Engineer: What are we designing against, and what do we start from?

Analyst: The target is a GST C-terminal domain-containing protein from Brassicaceae, and the binder is a 75-residue minibinder. Both sequences are numbered along the chain.

Target sequence: MQWFPALRAAAITKSEDAKAKGMEEVEEGLLRLEEAFVALSKGKPFFGGEDIGLMDICFGSFLVLLKAREKLKGEKLLDESKTPSLCKWADEYLSDDTVKNVVPNVDKIAEFIGELEVKGQS

Starting binder sequence: SIETELLIEMIDSQIEIAKKVAKKSPKEKKKLEKLAKKLEKIKEKGEKEDAEDLIKLYSQYLMEIIKLAEKEAKN

A model of the two together, with the target as the first chain:
Amino acid sequence: MQWFPALRAAAITKSEDAKAKGMEEVEEGLLRLEEAFVALSKGKPFFGGEDIGLMDICFGSFLVLLKAREKLKGEKLLDESKTPSLCKWADEYLSDDTVKNVVPNVDKIAEFIGELEVKGQS
Amino acid sequence: SIETELLIEMIDSQIEIAKKVAKKSPKEKKKLEKLAKKLEKIKEKGEKEDAEDLIKLYSQYLMEIIKLAEKEAKN
């Protein structure tokens, strides 16, 4: 499953059925990521264990997109009932001193996503 | 384009985080410097190409990382 293309498709397609299918693929991918996180982190805060590693940085940009979409749509994509460990990871990653001053502003990203939706529906 | 601006913003953030963590983490340093260099190359191509080419390159790279994560999770 390709996470970024699925989320992008949900933002820009005109078809409500295609949007829903894209979001189902995102949800399934998050469930698989939850399993991978539990296995890789081994009870530590990050994919890299005690410290941020390669996988945390890679998925961290996707996390910003998810948070921006949640803000734009008023939806819950990181759902504690389904992916509790990823929810905790997201808080740990975004609050990290190295990360928090560098990650893109969620409001700005939500604005970009909203503009993509308008153009995709035109 | 707006999509190109979004992707570049995300890629720039990843590059900066990777470089900063690499300075703090001897264990991860080589991997993160390699990540930063690869992302810089993807960004350079994206600035010369259209948004569809940048999306394709970035998606292929993310898929490779996801496959690696899934493989390590089984061990």

Engineer: How does the starting design sit?

Analyst: It is a bundle of three helices. Helix 1 runs along the target from F112, E115 and L116, past L65, S61 and I57, to V99 and V102. Its charged residues face charged partners: the binder's E3 meets the target's R8, and E9 meets K108. Helix 2 lays L32 and L35 over the target's L54 and I57. Helix 3 follows a greasy strip from F4 and P5 past F59, C58 and M55 to L40. All of this is modelled: the structures are computed, and every verdict on binding comes from a predicted score for the interface, not from a measurement.

Engineer: The first trial is Q14->Y/S59->V. Q14 is mid-helix 1, and S59 is on helix 3. Do these changes disrupt the binder's association with the target?

Analyst: Yes, the predicted association is badly disrupted, and the baseline stays as it was. In the baseline, Q14 hydrogen-bonds to the target's S61 and to the backbone of I57. Y14 loses both bonds and leans on G60, S61 and P104 instead. V59 trades S59's contact with P5 for faint touches on F4 and R8. A likely reason is that a bulky ring replaces a polar group that was well matched to its surroundings, though the two changes are not separated.

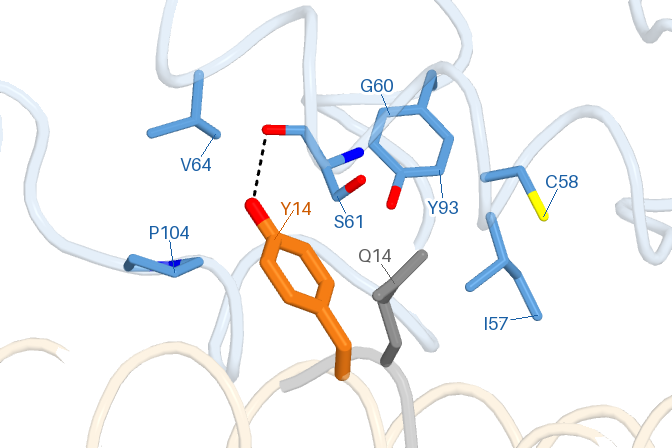
Close-up of Q14->Y, with the old side chain in gray, the new one in orange and the target's residues, including I57, S61 and P104, in blue. Dashes in these pictures mark polar contacts in a single prediction; the discussion ignores those that don't recur across predictions.

Engineer: Next is E3->P/L35->I, at the start of helix 1 and on helix 2. How does the binder compare with the baseline?

Analyst: It is predicted to bind worse, so the baseline stands. E3 forms a salt bridge with the target's R8 and also touches L116; P3 only meets F112. I35 keeps a faint contact with L54 where L35 covers both L54 and I57. Losing the negative charge opposite R8 may explain part of the drop, but the weaker helix 2 contact could contribute too.

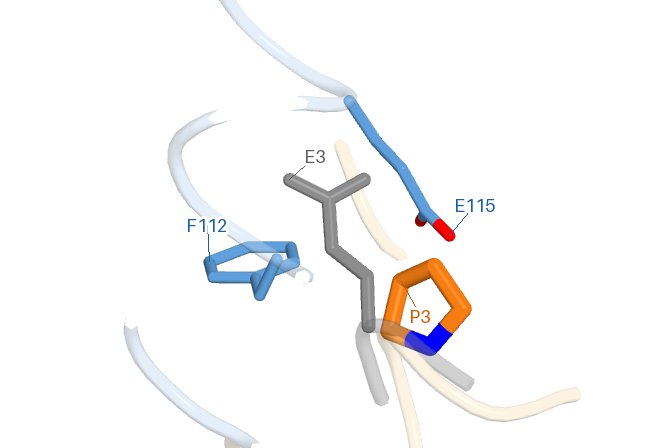
Close-up of E3->P, with the old binder laid onto the new pose, near the target's F112 and E115.

Engineer: True or false: with Y61->L/A73->L, both on helix 3, the binder no longer binds the target as well as the baseline.

Analyst: False; it is predicted to bind about as well, and the baseline is kept. Y61 only grazes the target's L54, and L61 has no steady contact. At the far end of the helix, A73 touches L40, while the larger L73 reaches A36 and A39. That looks like one small greasy contact exchanged for another.

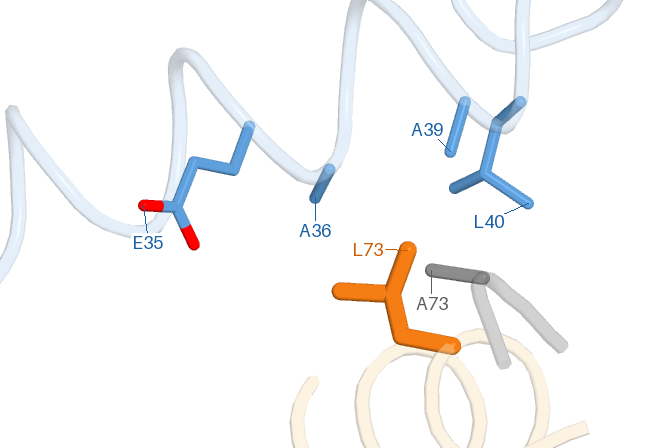
Close-up of A73->L beside the target's A36, A39 and L40.

Engineer: Imagine a binder that differs from the baseline only by E16->R/A18->I, both on helix 1. How would its affinity compare?

Analyst: The predicted affinity is roughly unchanged, so neither change is carried forward. R16 still rests on the target's V102, as E16 does, and I18 gains a firmer contact with I57. The whole pose shifts, however: I2 lets go of F112, E115 and L116, while E3 picks up a salt bridge with K119. With so much moving, the contacts don't isolate what either change does.

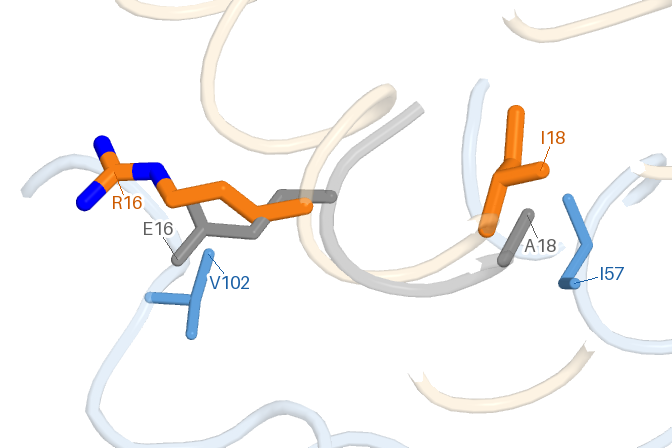
Close-up of E16->R/A18->I, with the target's I57 and V102.

Engineer: Now I17->L/K27->R. I17 faces the target from helix 1, and K27 is at the start of helix 2. Is association disrupted?

Analyst: No, it is predicted to be unaffected, and the baseline remains. I17 sits among the target's I57, V99 and V102. L17 keeps I57 and V99, drops V102, and adds Y93 and T98. K27's slight contact with G48 disappears with R27. Leucine and isoleucine are similar in size and greasiness, which fits the level result.

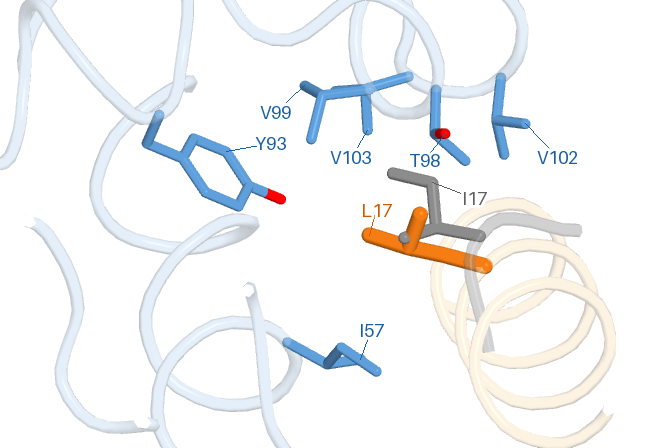
Close-up of I17->L among the target's I57, Y93, T98, V99 and V102.

Engineer: Following M10->D/L68->I, on helices 1 and 3, how does the binder compare with the baseline?

Analyst: It is predicted to bind comparably, and the baseline stays. M10 lies against the target's S61 and L65, whereas D10 scarcely reaches S61. On helix 3, L68 has no steady contact, but I68 settles on M55. The gain there may offset the loss at position 10; the pairing cannot prove it.

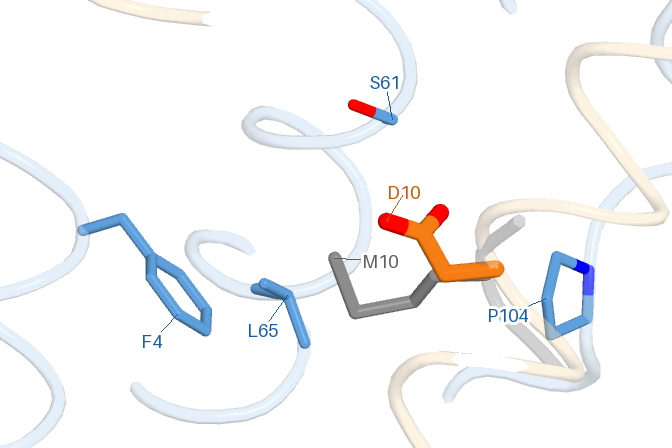
Close-up of M10->D near the target's S61 and L65.

Engineer: True or false: with L32->T/Y61->H, on helices 2 and 3, the binder falls behind the baseline.

Analyst: False; the prediction puts it level, and the baseline is unchanged. L32 covers the target's L54 and I57, and the smaller, more polar T32 only brushes them. H61 makes a faint contact with C58 in place of Y61's with L54. New hydrogen bonds elsewhere, from the binder's S13 and E28 to the target's backbone, may compensate.

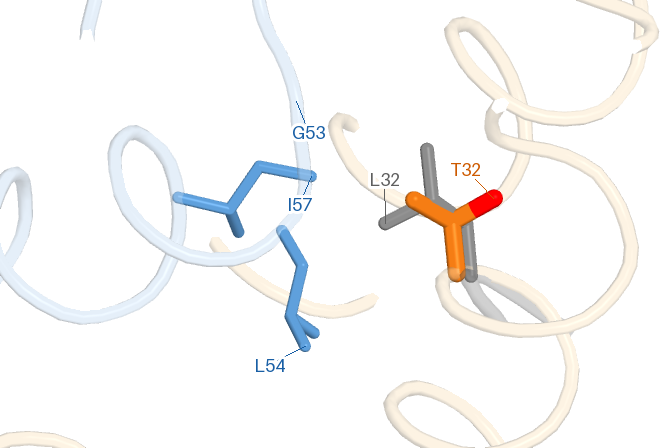
Close-up of L32->T by the target's G53, L54 and I57.

Engineer: Imagine the baseline with only E9->Q/Q14->R, both on helix 1. What happens to its affinity?

Analyst: The predicted affinity is lower, so the baseline holds. E9 forms a salt bridge with the target's K108 and touches P104; Q9 keeps only P104. R14 retains the hydrogen bonds to S61 and the backbone of I57, and adds one to the backbone of C58. Since position 14 keeps its bonds, the lost charge pair at position 9 is a plausible cause, but not an isolated one.

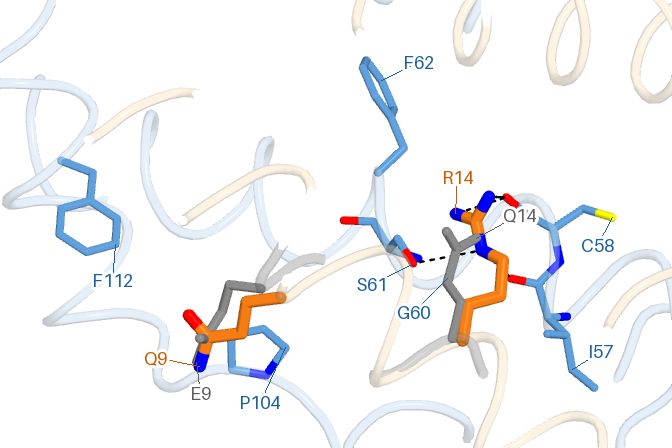
Close-up of E9->Q/Q14->R, with the target's I57, C58, S61 and P104.

Engineer: Next, I55->F/A69->M, both on helix 3. Do they disrupt association?

Analyst: No, association is predicted to be strongly promoted, and both changes enter the baseline. I55 touches the target's F4 and R8; F55 keeps those and adds P5. A69 meets only M55, while M69 spreads over L33, A36, M55 and F59. More greasy surface is buried on a greasy patch, which probably helps. The trial does not say how the credit divides.

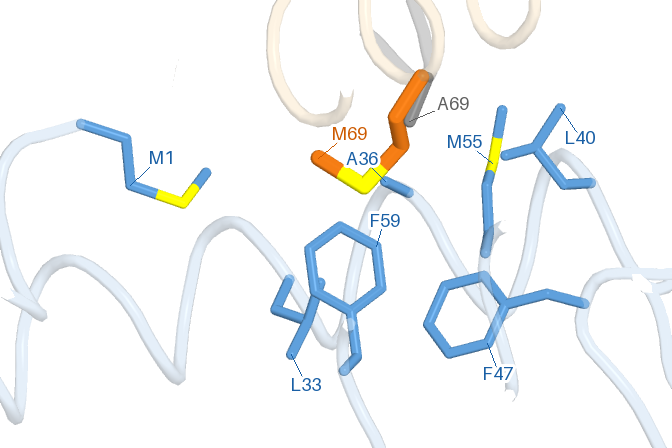
Close-up of A69->M among the target's L33, A36, M55 and F59.

Engineer: From that new baseline, E52->K/E70->D, also on helix 3. How does it compare?

Analyst: It is predicted to bind comparably, so the baseline stays. E52's salt bridge with the target's R8 vanishes, and K52 has no steady contact. D70, though, forms a salt bridge with R32, which E70 merely approaches. One charge pair seems to stand in for another.

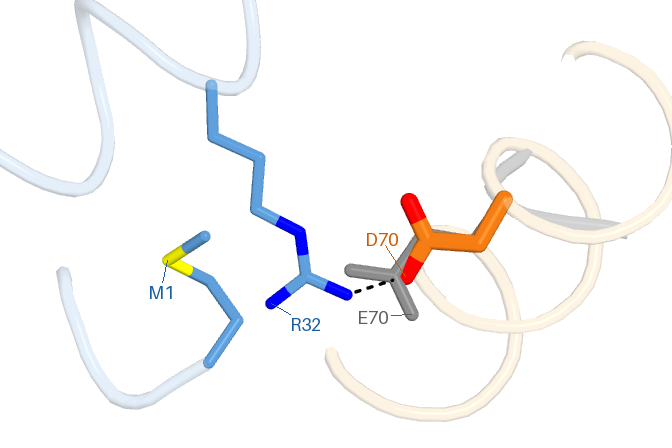
Close-up of E70->D beside the target's M1 and R32.

Engineer: True or false: with I65->F/E72->L, on helix 3, the binder no longer binds as well as the baseline.

Analyst: True, it is predicted to bind less well, and the baseline is retained. I65 nestles against the target's L54, C58 and F59. F65 keeps L54 and C58 but swaps F59 for M55. Position 72 only skims L40 and M55 either way. The larger ring may fit this spot less well, though the contacts alone don't settle it.

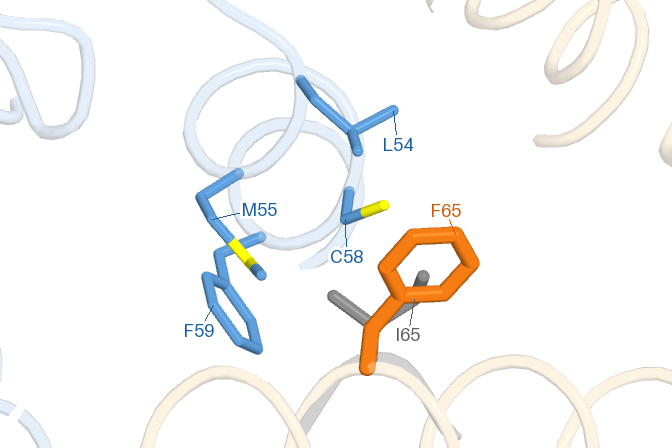
Close-up of I65->F near the target's L54, M55, C58 and F59.

Engineer: Imagine the baseline with only E5->L/I66->M, on helices 1 and 3. How would its affinity compare?

Analyst: About the same, by prediction, and neither change is kept. Position 5 rests on the target's F112 with either side chain. I66 lies on W3 and F59; M66 holds F59 and exchanges W3 for M1. Both versions of residue 66 are greasy, in keeping with the small effect.

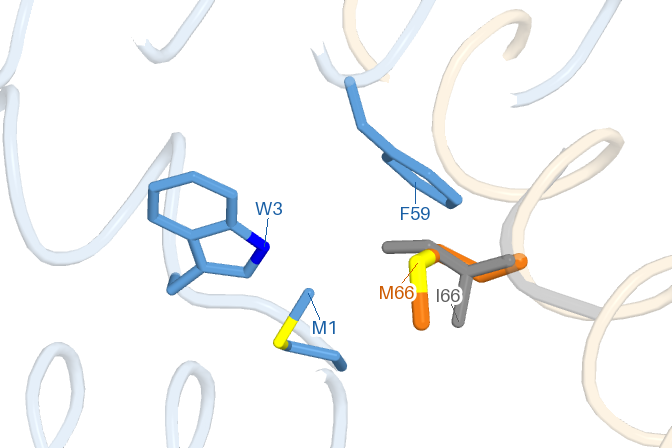
Close-up of I66->M, with the target's M1, W3 and F59.

Engineer: Now Q14->E/K31->V, on helices 1 and 2. Is association disrupted?

Analyst: No, it is predicted to be promoted, and both changes join the baseline. E14 holds on to Q14's contacts with the target's I57 and S61, including the hydrogen bond to S61. K31 scarcely meets L54, whereas V31 rests squarely on it. Replacing a charged side chain with a greasy one beside a leucine is a reasonable explanation, but E14 may matter too.

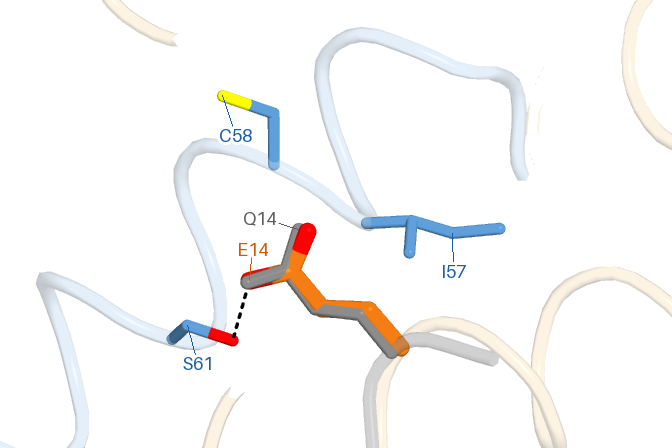
Close-up of Q14->E beside the target's I57, C58 and S61.

Engineer: Following E9->S/E14->D, both on helix 1, how does the binder compare with that baseline?

Analyst: It is predicted to bind worse, so the baseline stays. E9's salt bridge with the target's K108 is gone, and S9 only grazes P104 and I109. D14 keeps the hydrogen bond to S61 and the contact with I57, but loses its packing against S61. The missing charge at position 9 is again a likely contributor, with the shorter acid at 14 a possible second.

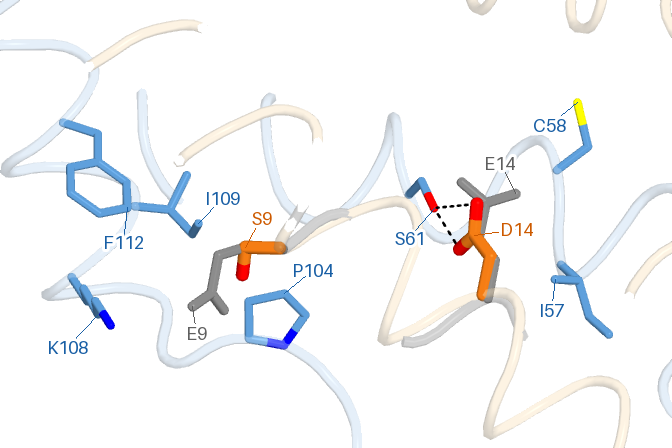
Close-up of E9->S/E14->D, with the target's I57, S61, P104 and K108.

Engineer: True or false: E28->M/F55->L, on helices 2 and 3, leaves the binder weaker than the baseline.

Analyst: False; it is predicted to bind about equally well, and the baseline is unchanged. E28 touches the target's G53, and M28 extends to G48 and D51. L55 keeps F4 and R8 but gives up P5. The wider contact at 28 may balance the smaller side chain at 55.

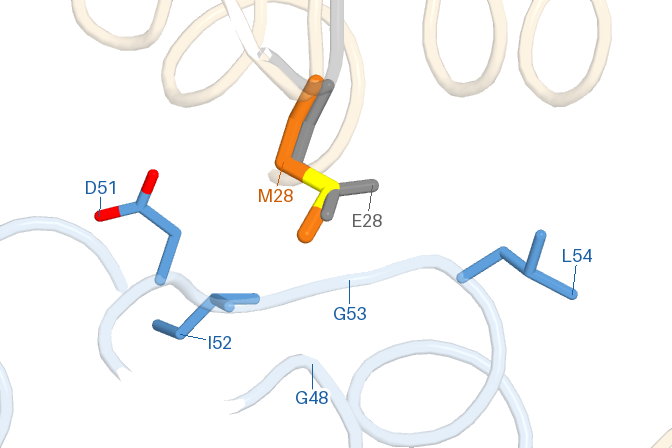
Close-up of E28->M by the target's G48, D51 and G53.

Engineer: Imagine the baseline with only V21->N/E52->D, on helices 1 and 3. What about affinity?

Analyst: It is predicted to be roughly unchanged, and the baseline remains. V21 touches the target's I52; N21 does too, and adds a hydrogen bond to T98. Meanwhile the binder's K24 loses its own bond to T98, and D52 no longer holds the salt bridge to R8. The new polar contact may make up for those losses.

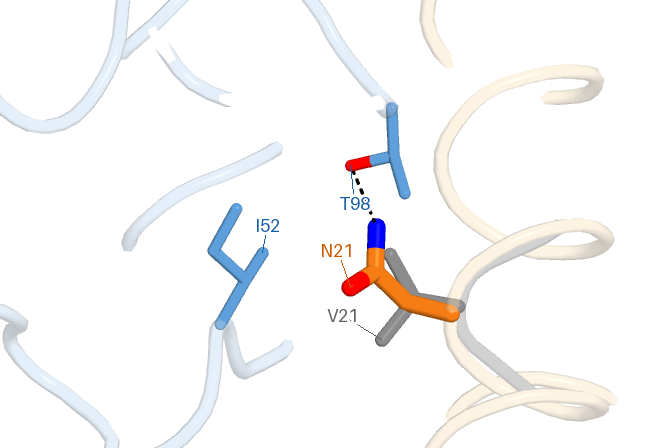
Close-up of V21->N with the target's I52 and T98.

Engineer: And E14->T/F55->R, on helices 1 and 3: do they disrupt association?

Analyst: No, association is predicted to be unaffected, so the baseline stands. T14 gives up the hydrogen bond to the target's S61 and keeps only faint contact there. R55 loses F4 and P5 and places a positive charge near the like-charged R8. On chemistry alone a drop would be unsurprising, and the contacts don't explain why none is predicted.

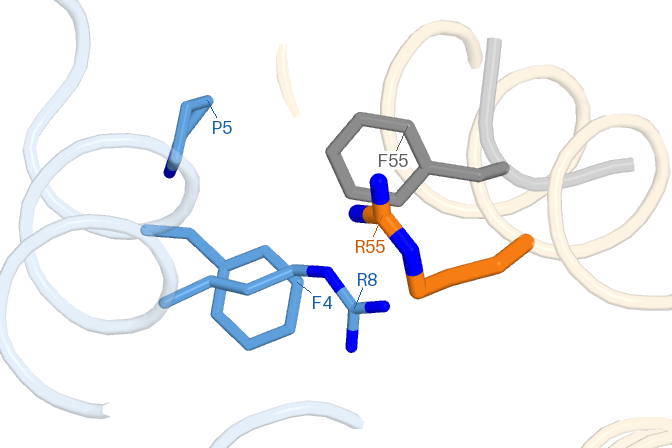
Close-up of F55->R near the target's F4, P5 and R8.

Engineer: So which design comes out on top?

Analyst: The baseline carrying I55->F, A69->M, Q14->E and K31->V, predicted to bind far better than the start.

Final binder sequence: SIETELLIEMIDSEIEIAKKVAKKSPKEKKVLEKLAKKLEKIKEKGEKEDAEDLFKLYSQYLMEIIKLMEKEAKN

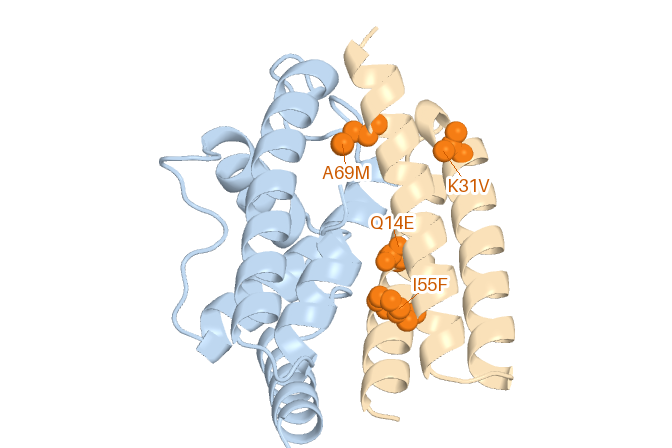
The whole final complex, with the target in pale blue, the binder in pale orange and the side chains that differ from the start as orange spheres.

Engineer: What does this target want from a binder?

Analyst: The predictions favor a greasy helix 3 against the strip formed by the target's F4, F59, M55 and A36. Position 69 suits a long, flexible, greasy side chain such as methionine. F55 arrived with M69, but later swaps to L or R, each paired with another change, cost nothing clear, so its own share is doubtful. At 65, isoleucine looks safer than phenylalanine; at 66, isoleucine and methionine seem interchangeable.

On helix 1, keep an acid at position 9 facing K108: both trials that remove it fare worse, each alongside a change at 14. Position 3 also suits an acid, facing R8, though its one test was paired. At position 14, glutamate sits in the best design and tyrosine in the worst result, yet threonine holds level, so the bond to S61 is not clearly essential. The salt bridge from position 52 to R8 looks dispensable.

On helix 2, a greasy residue at 31 suits L54, while 32 tolerates threonine. The things to avoid are bulky rings at 14 or 65 and the loss of the acid at 9. Since every trial pairs two changes, testing them singly would be the best way to firm up these lessons.